Designing a minibinder against a rotifer nucleoside-triphosphatase

The target was the cancer-related nucleoside-triphosphatase of Bdelloidea, possibly just one domain of it. The binder was a 70-residue miniprotein.

Target sequence: MICVGKTTLLRRACELFLQQEQNISCYGFYTEEIRGHNGSRIGFDVVTLDGNSRASLARINEYTTSRSSLLPRIGQYNVFVDEFESIALPLLTNIQTPCICFIDEIGKMELLSNKFKDLIQALIERPNLILIATIPIKPLGFVDKIRTRKDCHLITVTRDNRSGSTLRNELMAYIEKLTKNIA

Starting binder: MIPQFFIRLNPGDGGVARRLLRALRRFIEILLELIPEATDEELKTPDDYAADDADSETAEEYQRRRRRGQ

Folding the sequences together gives this model.
């Protein structure tokens, strides 16, 4: 199997951040695109931040080696919920605060796991924890609830705000607001 | 098509909160340096690549048939 895919923006930022940050515990995972021999996208893996653990998240039928009729499907992808849980649940259950959790992605595939959904709900309420996650644009009930929380700041990268100073001003104002709220 | 991030901080005591905020500021500075150079593909997620169809299984449907052993 040949892994030929682009690193996401969140993963790139997280990897650079981790090279510099030595004093705060960081947990999480990111999603890696998997490509086949002809360069076509065949699926996705999840990989821990330190690169030491990996699991299959999804594959198209031609690259699914288990009994695919029993696996849930999102679009053309069979989803390996048990494999995803084997990585994500121990990782997110055993965190210590203060910490930053990076999760790429909280999406349809991952949310097939009710256990993962319950963990995210608990993490969101946890004190002394920063959660930074990617979420799908399309409506998705659980994700929609996160979007509307007052303690969540949504960042949307658009063609219009990608250059110039608009997004910088927005994010610096958010940081300043958080700074004022610290006693 | 364009990914959405969210950031959530639940404030603790002042010392811990200040450490977390400094770390968050460093992350945000890195993110802001990368965004102008980001490709559209770097901003996509698995949900963006999955076909938008009725054949997808919801979490409720999957969990129901798991309980029935199907």
């Amino acid at each position: 199997m040949i892994c030929v895919g682009k690193t996401t923006l969140l993963r790139r930022a997280c990897e650079l951040f981790l090279q510099q940050e030595q004093n705060i515990s960081c947990y999480g995972f990111y999603t890696e695109e998997i490509r086949g021999h002809n360069g076509s996208r065949i699926g996705f893996d999840v990989v821990t931040l330190d690169g030491n653990s990996r699991a299959s998240l999804a594959r198209i039928n031609e690259y699914t080696t288990s009994r695919s009729s029993l696996l849930p499907r999102i679009g053309q992808y069979n989803v390996f919920v048990d494999e995803f849980e084997s990585i994500a649940l121990p990782l997110l259950t055993n965190i210590q605060t203060p910490c930053i959790c990076f999760i790429d992605e909280i999406g349809k595939m991952e949310l097939l796991s009710n256990k993962f959904k319950d963990l995210i709900q608990a993490l969101i309420e946890r004190p002394n924890l920063i959660l930074i996650a990617t979420i799908p644009i399309k409506p998705l009930g659980f994700v929609d609830k996160i979007r509307t929380r007052k303690d969540c700041h949504l960042i949307t990268v658009t063609r219009d705000n990608r250059s110039g100073s608009t997004l910088r001003n927005e994010l610096m104002a958010y940081i300043e607001k958080l700074t004022k709220n610290i006693a | 098509m364009i990914p959405q991030f969210f950031i959530r901080l639940n404030p603790g005591d002042g010392g811990v909160a200040r450490r977390l905020l400094r770390a968050l500021r460093r992350f945000i500075e890195i993110l802001l340096e990368l965004i102008p150079e980001a490709t559209d593909e770097e901003l996509k997620t698995p949900d963006d690549y999955a076909a938008d169809d009725a054949d997808s299984e919801t979490a409720e449907e999957y969990q129901r048939r798991r309980r029935r052993g199907q």

The site spanned the target's strands around Leu131 to Val157, neighbouring helices and several loops. The binder began with one strand, a long helix, and loops joining two further helices. Structures and outcomes alike came from computer predictions, with nothing measured at the bench. Each trial changed two binder residues in the current lead, initially the starting design.

Trial 1. Phe6Ala came with Ala38Gly. Strand residue Phe6 had nestled among target Ile106, Leu131, Ile135 and Ile146, while loop residue Ala38 hydrogen-bonded through its backbone to target Arg162. The variant was thought to leave the binder less able to bind. Both positions kept their backbone bonds, but Ala6 lost the ring's packing, probably leaving a hydrophobic pocket empty.

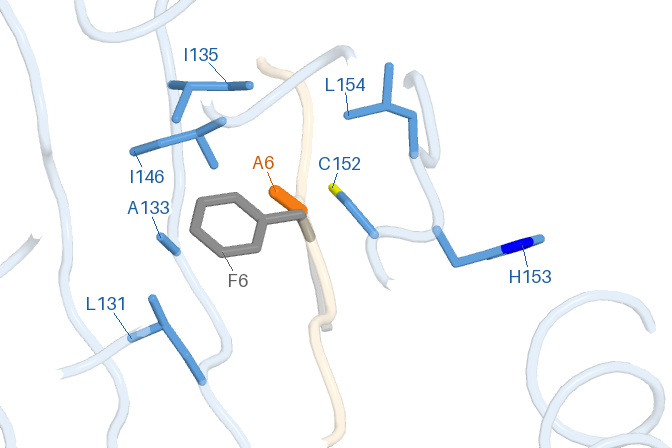
Phe6Ala near target Leu131, Ile135 and Ile146, with the old side chain gray, the new one orange and target residues blue. These views use one predicted model apiece and draw its polar contacts as dashes; the text counts only contacts that most of the models share.

Trial 2. Leu21Pro came with Ala38Asp. Leu21, in the long helix, had rested against target Leu178, Thr179 and Ile182, and Ala38 had bonded to target Arg162. Following these changes, the binder was predicted to bind less tightly. Pro21 kept the same neighbours, but proline may have strained the helix, and Asp38 lost the Arg162 bond.

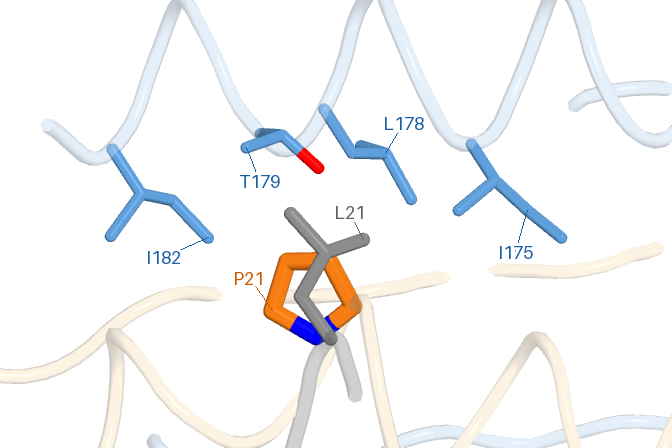
Leu21Pro beside target Leu178, Thr179 and Ile182.

Trial 3. Leu21Ile altered the same helix position, while Arg66Tyr replaced the last helix's salt bridge to target Asp82. Predicted binding was on par with the current lead, so neither change was kept. Ile21 still met target Leu178 and Ile182, and Tyr66 only brushed Asp82, suggesting that the bridge contributed little.

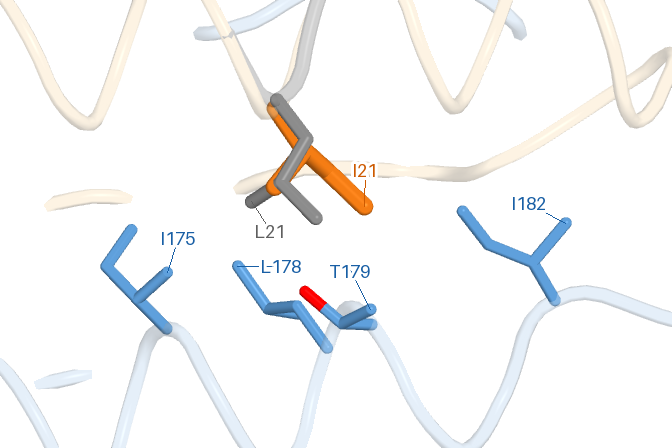
Leu21Ile beside target Leu178, Thr179 and Ile182.

Trial 4. Leu9Pro, late in the strand, came with Leu21Met. Leu9 had touched target Ile130, and Leu21 the patch around target Leu178. The mutant was expected to bind more avidly and became the current lead. Pro9 met target Leu178, while Met21 traded Thr179 for Ile175. Flexible methionine may have fitted this greasy surface better, though neither change was tested alone.

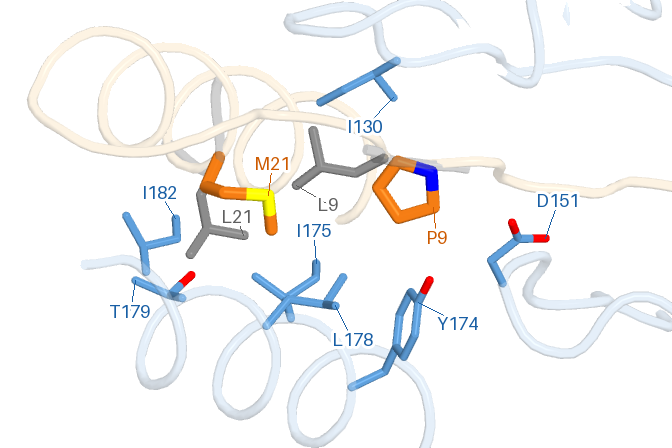
Leu21Met and Leu9Pro near target Ile130, Ile175, Leu178 and Ile182.

Trial 5. Glu33Lys came with Tyr62Ser. Glu33, in the long helix, had no lasting partner, whereas Tyr62, in the last helix, lay against target Pro72, Val81 and Leu112. The variant was thought to leave the binder about as able to bind, and was set aside. Neither new residue engaged the target, so the tyrosine's packing appeared dispensable.

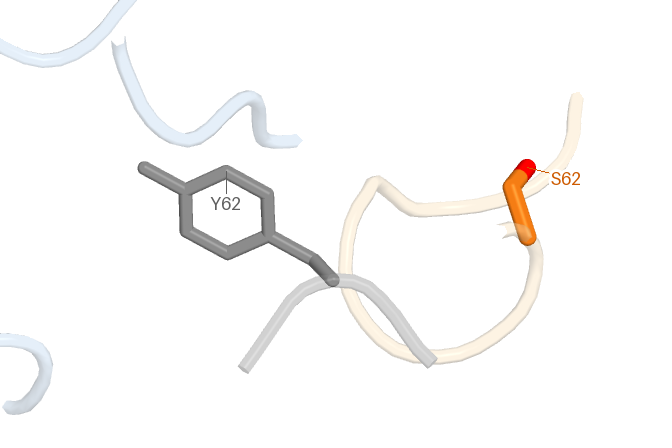
Tyr62Ser, with the old binder overlaid on the new pose and no target residue near enough to draw.

Trial 6. Gln4Ile and Phe5His altered adjacent strand residues. Gln4 had bonded to the backbone of target Ile135, Ile155 and Val157, and Phe5 had pressed against target Leu9, Leu10 and Ile155. Following these changes, the binder was predicted to bind less tightly. Both newcomers merely grazed residues around target Ile132 and His153, and Phe6 lost its backbone bond to target Ala133. The strand had apparently slipped, perhaps because polar histidine suited the hydrophobic site poorly.

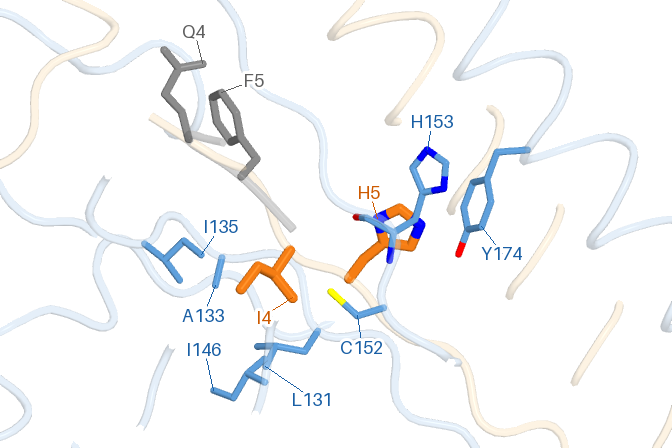
Phe5His and Gln4Ile near target Leu131, Ala133 and His153, with the old binder overlaid on the new pose.

Trial 7. Ile7Leu came with Asp52Glu. Strand residue Ile7 had paired with target His153 and touched Ile155, while loop residue Asp52 skimmed target Lys108 and Lys138. Predicted binding was worse than that of the current lead. Leu7 kept those contacts and added target Ile132, and Glu52 had no stable partner. The contacts offered little explanation, although isoleucine generally favors strands more than leucine does.

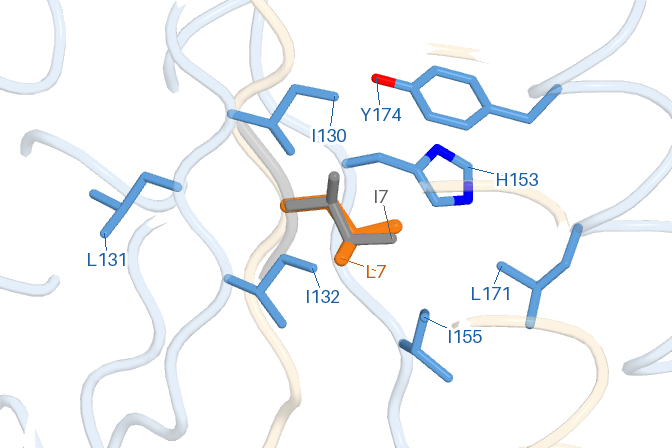
Ile7Leu among target Ile132, His153 and Ile155.

Trial 8. Ile2Phe came with Leu43Pro. Ile2, at the strand's start, had touched target Ile137, Lys138 and Pro139, and loop residue Leu43 had touched target Leu9 and Val157. The mutant was expected to bind much as the current lead did, and was not kept. Phe2 moved to target Val157 and Arg162, and Pro43 to Lys6, so new packing may have offset the old.

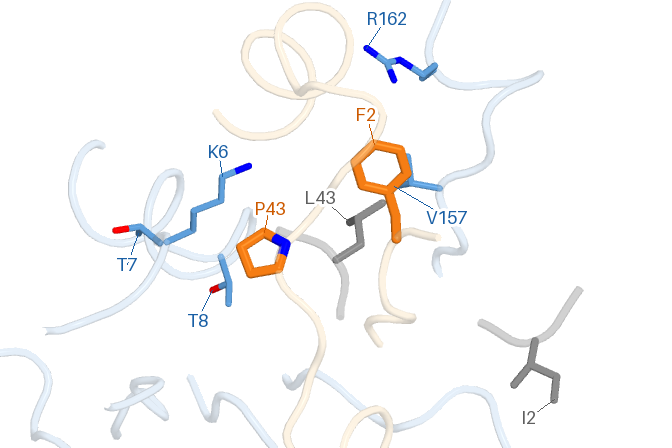
Ile2Phe and Leu43Pro near target Lys6, Val157 and Arg162, with the old binder overlaid on the new pose.

Trial 9. Gly12Pro came with Leu20Met. Gly12, in the loop after the strand, had grazed target Asn128 and Ile182, and helix residue Leu20 sat among target Ile24, Pro98, Cys99 and Ile130. The variant was thought to leave the binder less able to bind. Pro12 rested against target Asn128, and Met20 exchanged Cys99 for Leu129. These modest shifts did not explain the result, but the loop may have needed glycine's flexibility.

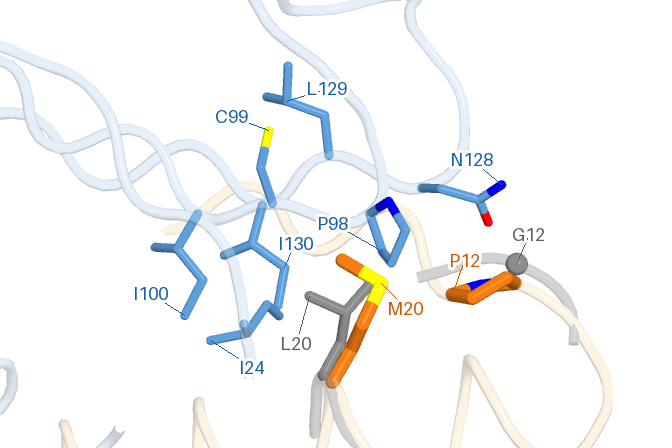
Leu20Met and Gly12Pro near target Ile24, Pro98, Asn128 and Ile130.

Trial 10. Thr39Tyr and Glu42Trp altered the loop after the long helix. Thr39 had scarcely reached target Arg162, while Glu42 formed a salt bridge with target Arg12 and a backbone bond with target Leu9. Following these changes, the binder was predicted to bind about as tightly, and the current lead stayed. Tyr39 spread across target Val157 to Arg159 and Arg162, while Trp42 disengaged. Gain and loss may have cancelled.

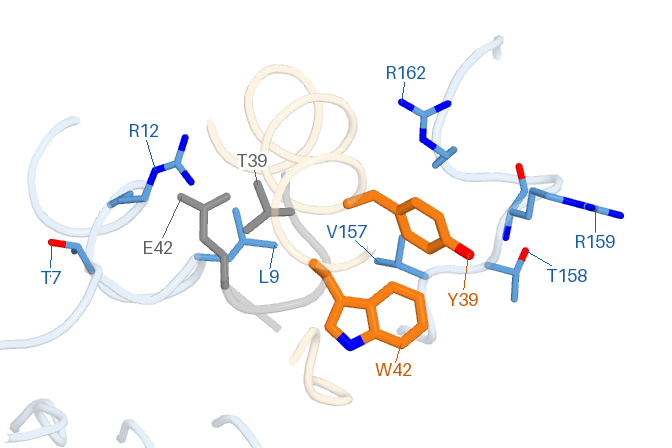
Thr39Tyr and Glu42Trp near target Arg12, Arg159 and Arg162.

Trial 11. Pro3Ala and Phe6Leu both altered the strand. Pro3 had touched target Arg147 and Leu154, and Phe6 occupied the pocket by target Ile135 and Ile146. Predicted binding was better, and this design became the current lead. Ala3 and Ile2 both gained backbone bonds to target Val157, plausibly because alanine has the amide hydrogen that proline lacks. Leu6 gave up target Ile106 and Leu131 but reached Cys152 and Leu154, apparently retaining bulk that alanine had lacked there. The two contributions could not be separated.

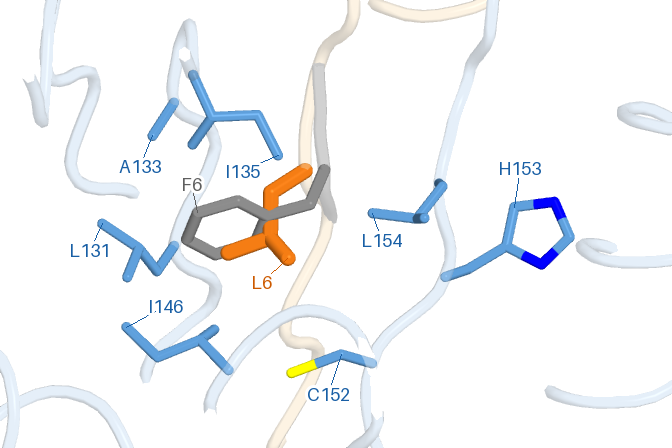
Phe6Leu among target Ile135, Ile146, Cys152 and Leu154.

Trial 12. Gly12Asn came with Met21Gln. Gly12 had lightly touched target Asn128 and Ile182, and Met21 lay against target Ile175, Leu178 and Ile182. The mutant was expected to bind less avidly than the current lead. Asn12 made only glancing contacts, and Gln21 lost Ile175. A polar amide probably suited that hydrophobic patch poorly, though removing glycine may again have mattered.

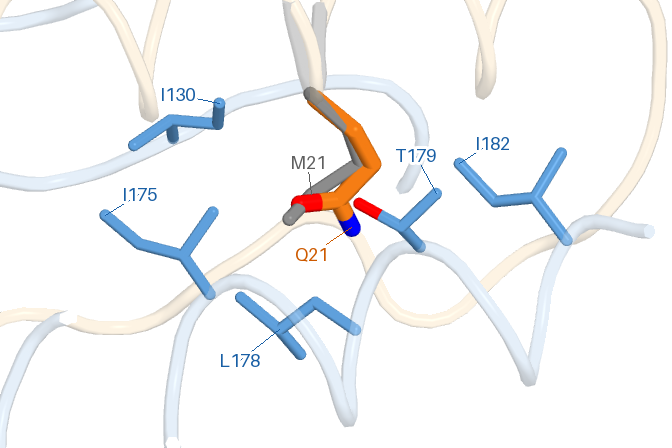
Met21Gln beside target Ile175, Leu178 and Ile182.

Trial 13. Phe5Trp and Leu20Phe enlarged two hydrophobic residues. Phe5 had met target Leu9, Leu10, Thr134 and Ile155, and Leu20 the hollow around target Pro98 and Ile130. The variant was thought to leave the binder less able to bind. Trp5 added target Ala133, Val157 and a hydrogen bond to Thr134, while Phe20 kept leucine's neighbours. The added contacts did not explain the decline, though crowding was possible.

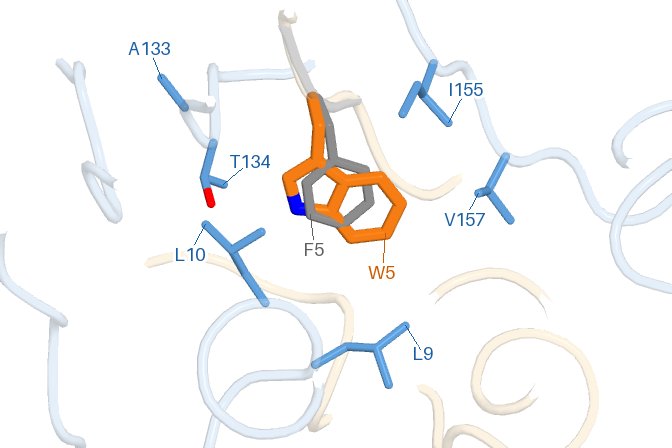
Phe5Trp among target Leu9, Leu10, Thr134 and Ile155.

Trial 14. Asp47Ser came with Ala54Val. Asp47, in the second helix, had touched target Lys108 and Pro136 while lying near the likewise negative Glu105. Loop residue Ala54 had brushed target Arg73 and Gly75. Following these changes, the binder was predicted to bind more tightly, and it became the current lead. Ser47 kept the old packing and hydrogen-bonded to Glu105, while Val54 remained peripheral. Replacing repulsion with hydrogen bonding was the likeliest reason, though serine was never tested alone.

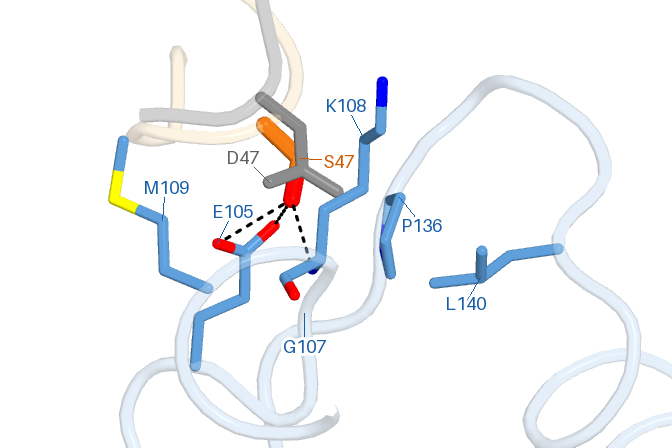
Asp47Ser beside target Glu105, Lys108 and Pro136.

Trial 15. Gly14Asn and Glu57Tyr altered separate loops. Gly14 had made a backbone bond to target Ala183, and Glu57 had skimmed target Pro72. Predicted binding was far worse than that of the current lead. Neither new residue held on to the target. The turn into the long helix may have depended on glycine's small size or unusual backbone angles.

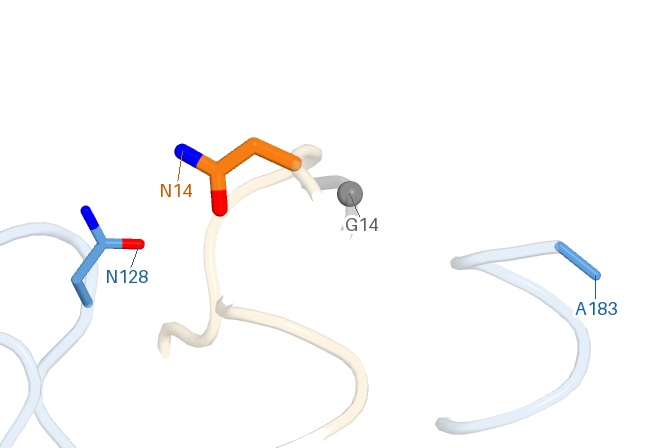
Gly14Asn near target Asn128 and Ala183.

Trial 16. Ile7Asn and Arg8Trp altered the strand's middle. Ile7 had paired with target His153, while Arg8 paired with target Leu131, bonded to Ile124 and formed a salt bridge with Asp151. The mutant was expected to bind far less avidly. Asn7 shifted to target Glu125 and Arg126, Trp8 lost contact, and backbone bonds to target Ile135 and Val157 vanished. Losing a hydrophobic residue and a charged anchor together probably dislodged the strand.

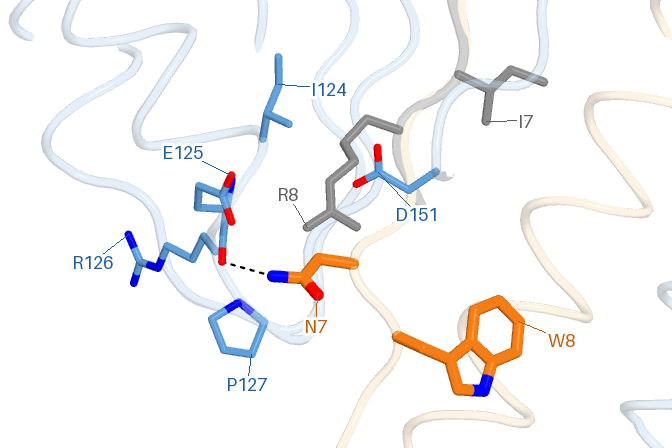
Arg8Trp and Ile7Asn near target Glu125, Arg126 and Asp151, with the old binder overlaid on the new pose.

Trial 17. Glu42Tyr and Asp55Glu altered two loop salt bridges, Glu42 with target Arg12 and Asp55 with target Lys108. Asp55 had also contacted target Ile74 and Gly75. The variant was thought to leave the binder less able to bind. Tyr42 kept its backbone bond to target Leu9 and touched Lys6, but both bridges disappeared. Since Glu42 had been replaced in trial 10 without net cost, the longer Glu55 may have mattered more, unless Tyr39 had compensated then.

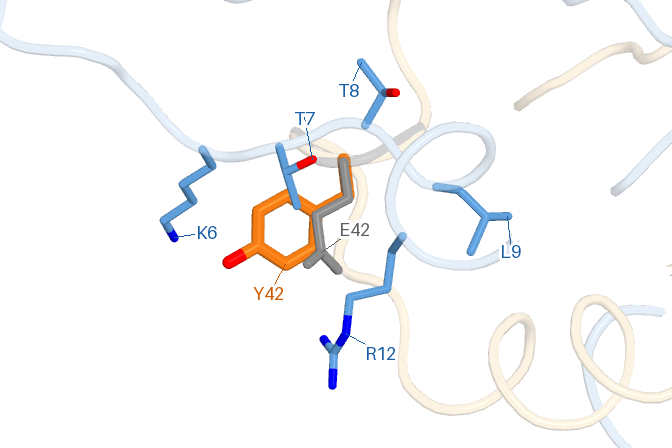
Glu42Tyr near target Lys6, Leu9 and Arg12.

The best design came from trial 14 and carried Pro3Ala, Phe6Leu, Leu9Pro, Leu21Met, Asp47Ser and Ala54Val. It was predicted to bind far better than the starting design, with a confidently modelled interface.

Final binder: MIAQFLIRPNPGDGGVARRLMRALRRFIEILLELIPEATDEELKTPSDYAADDVDSETAEEYQRRRRRGQ

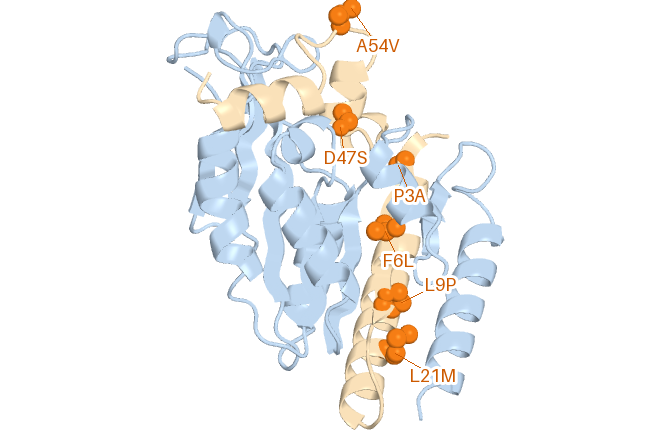
The final complex, with the target pale blue, the binder pale orange and side chains differing from the start as orange spheres.

Because every trial paired two changes, preferences at single positions remained inferences. Above all, the predictions favored a binder strand bonded to target strands on both sides, along Leu131 to Ile135 and His153 to Val157. It fared best with alanine free to hydrogen-bond at position 3, phenylalanine at 5, a medium hydrophobe at 6, isoleucine at 7, arginine at 8 facing target Asp151, and proline at 9.

Beyond the strand, the predictions favored glycines at binder positions 12 and 14, leucine at 20, and methionine at 21 against target Ile175, Leu178 and Ile182. They also favored a small neutral hydrogen-bond donor at 47 beside target Glu105, and keeping the loop salt bridges to target Arg12 and Lys108. Binder positions 2, 33, 43, 62 and 66 appeared more tolerant. The things to avoid were polar residues at 5, 7 or 21, alanine at 6, proline within the long helix, extra bulk at 5 and 20, and negative charge next to target Glu105.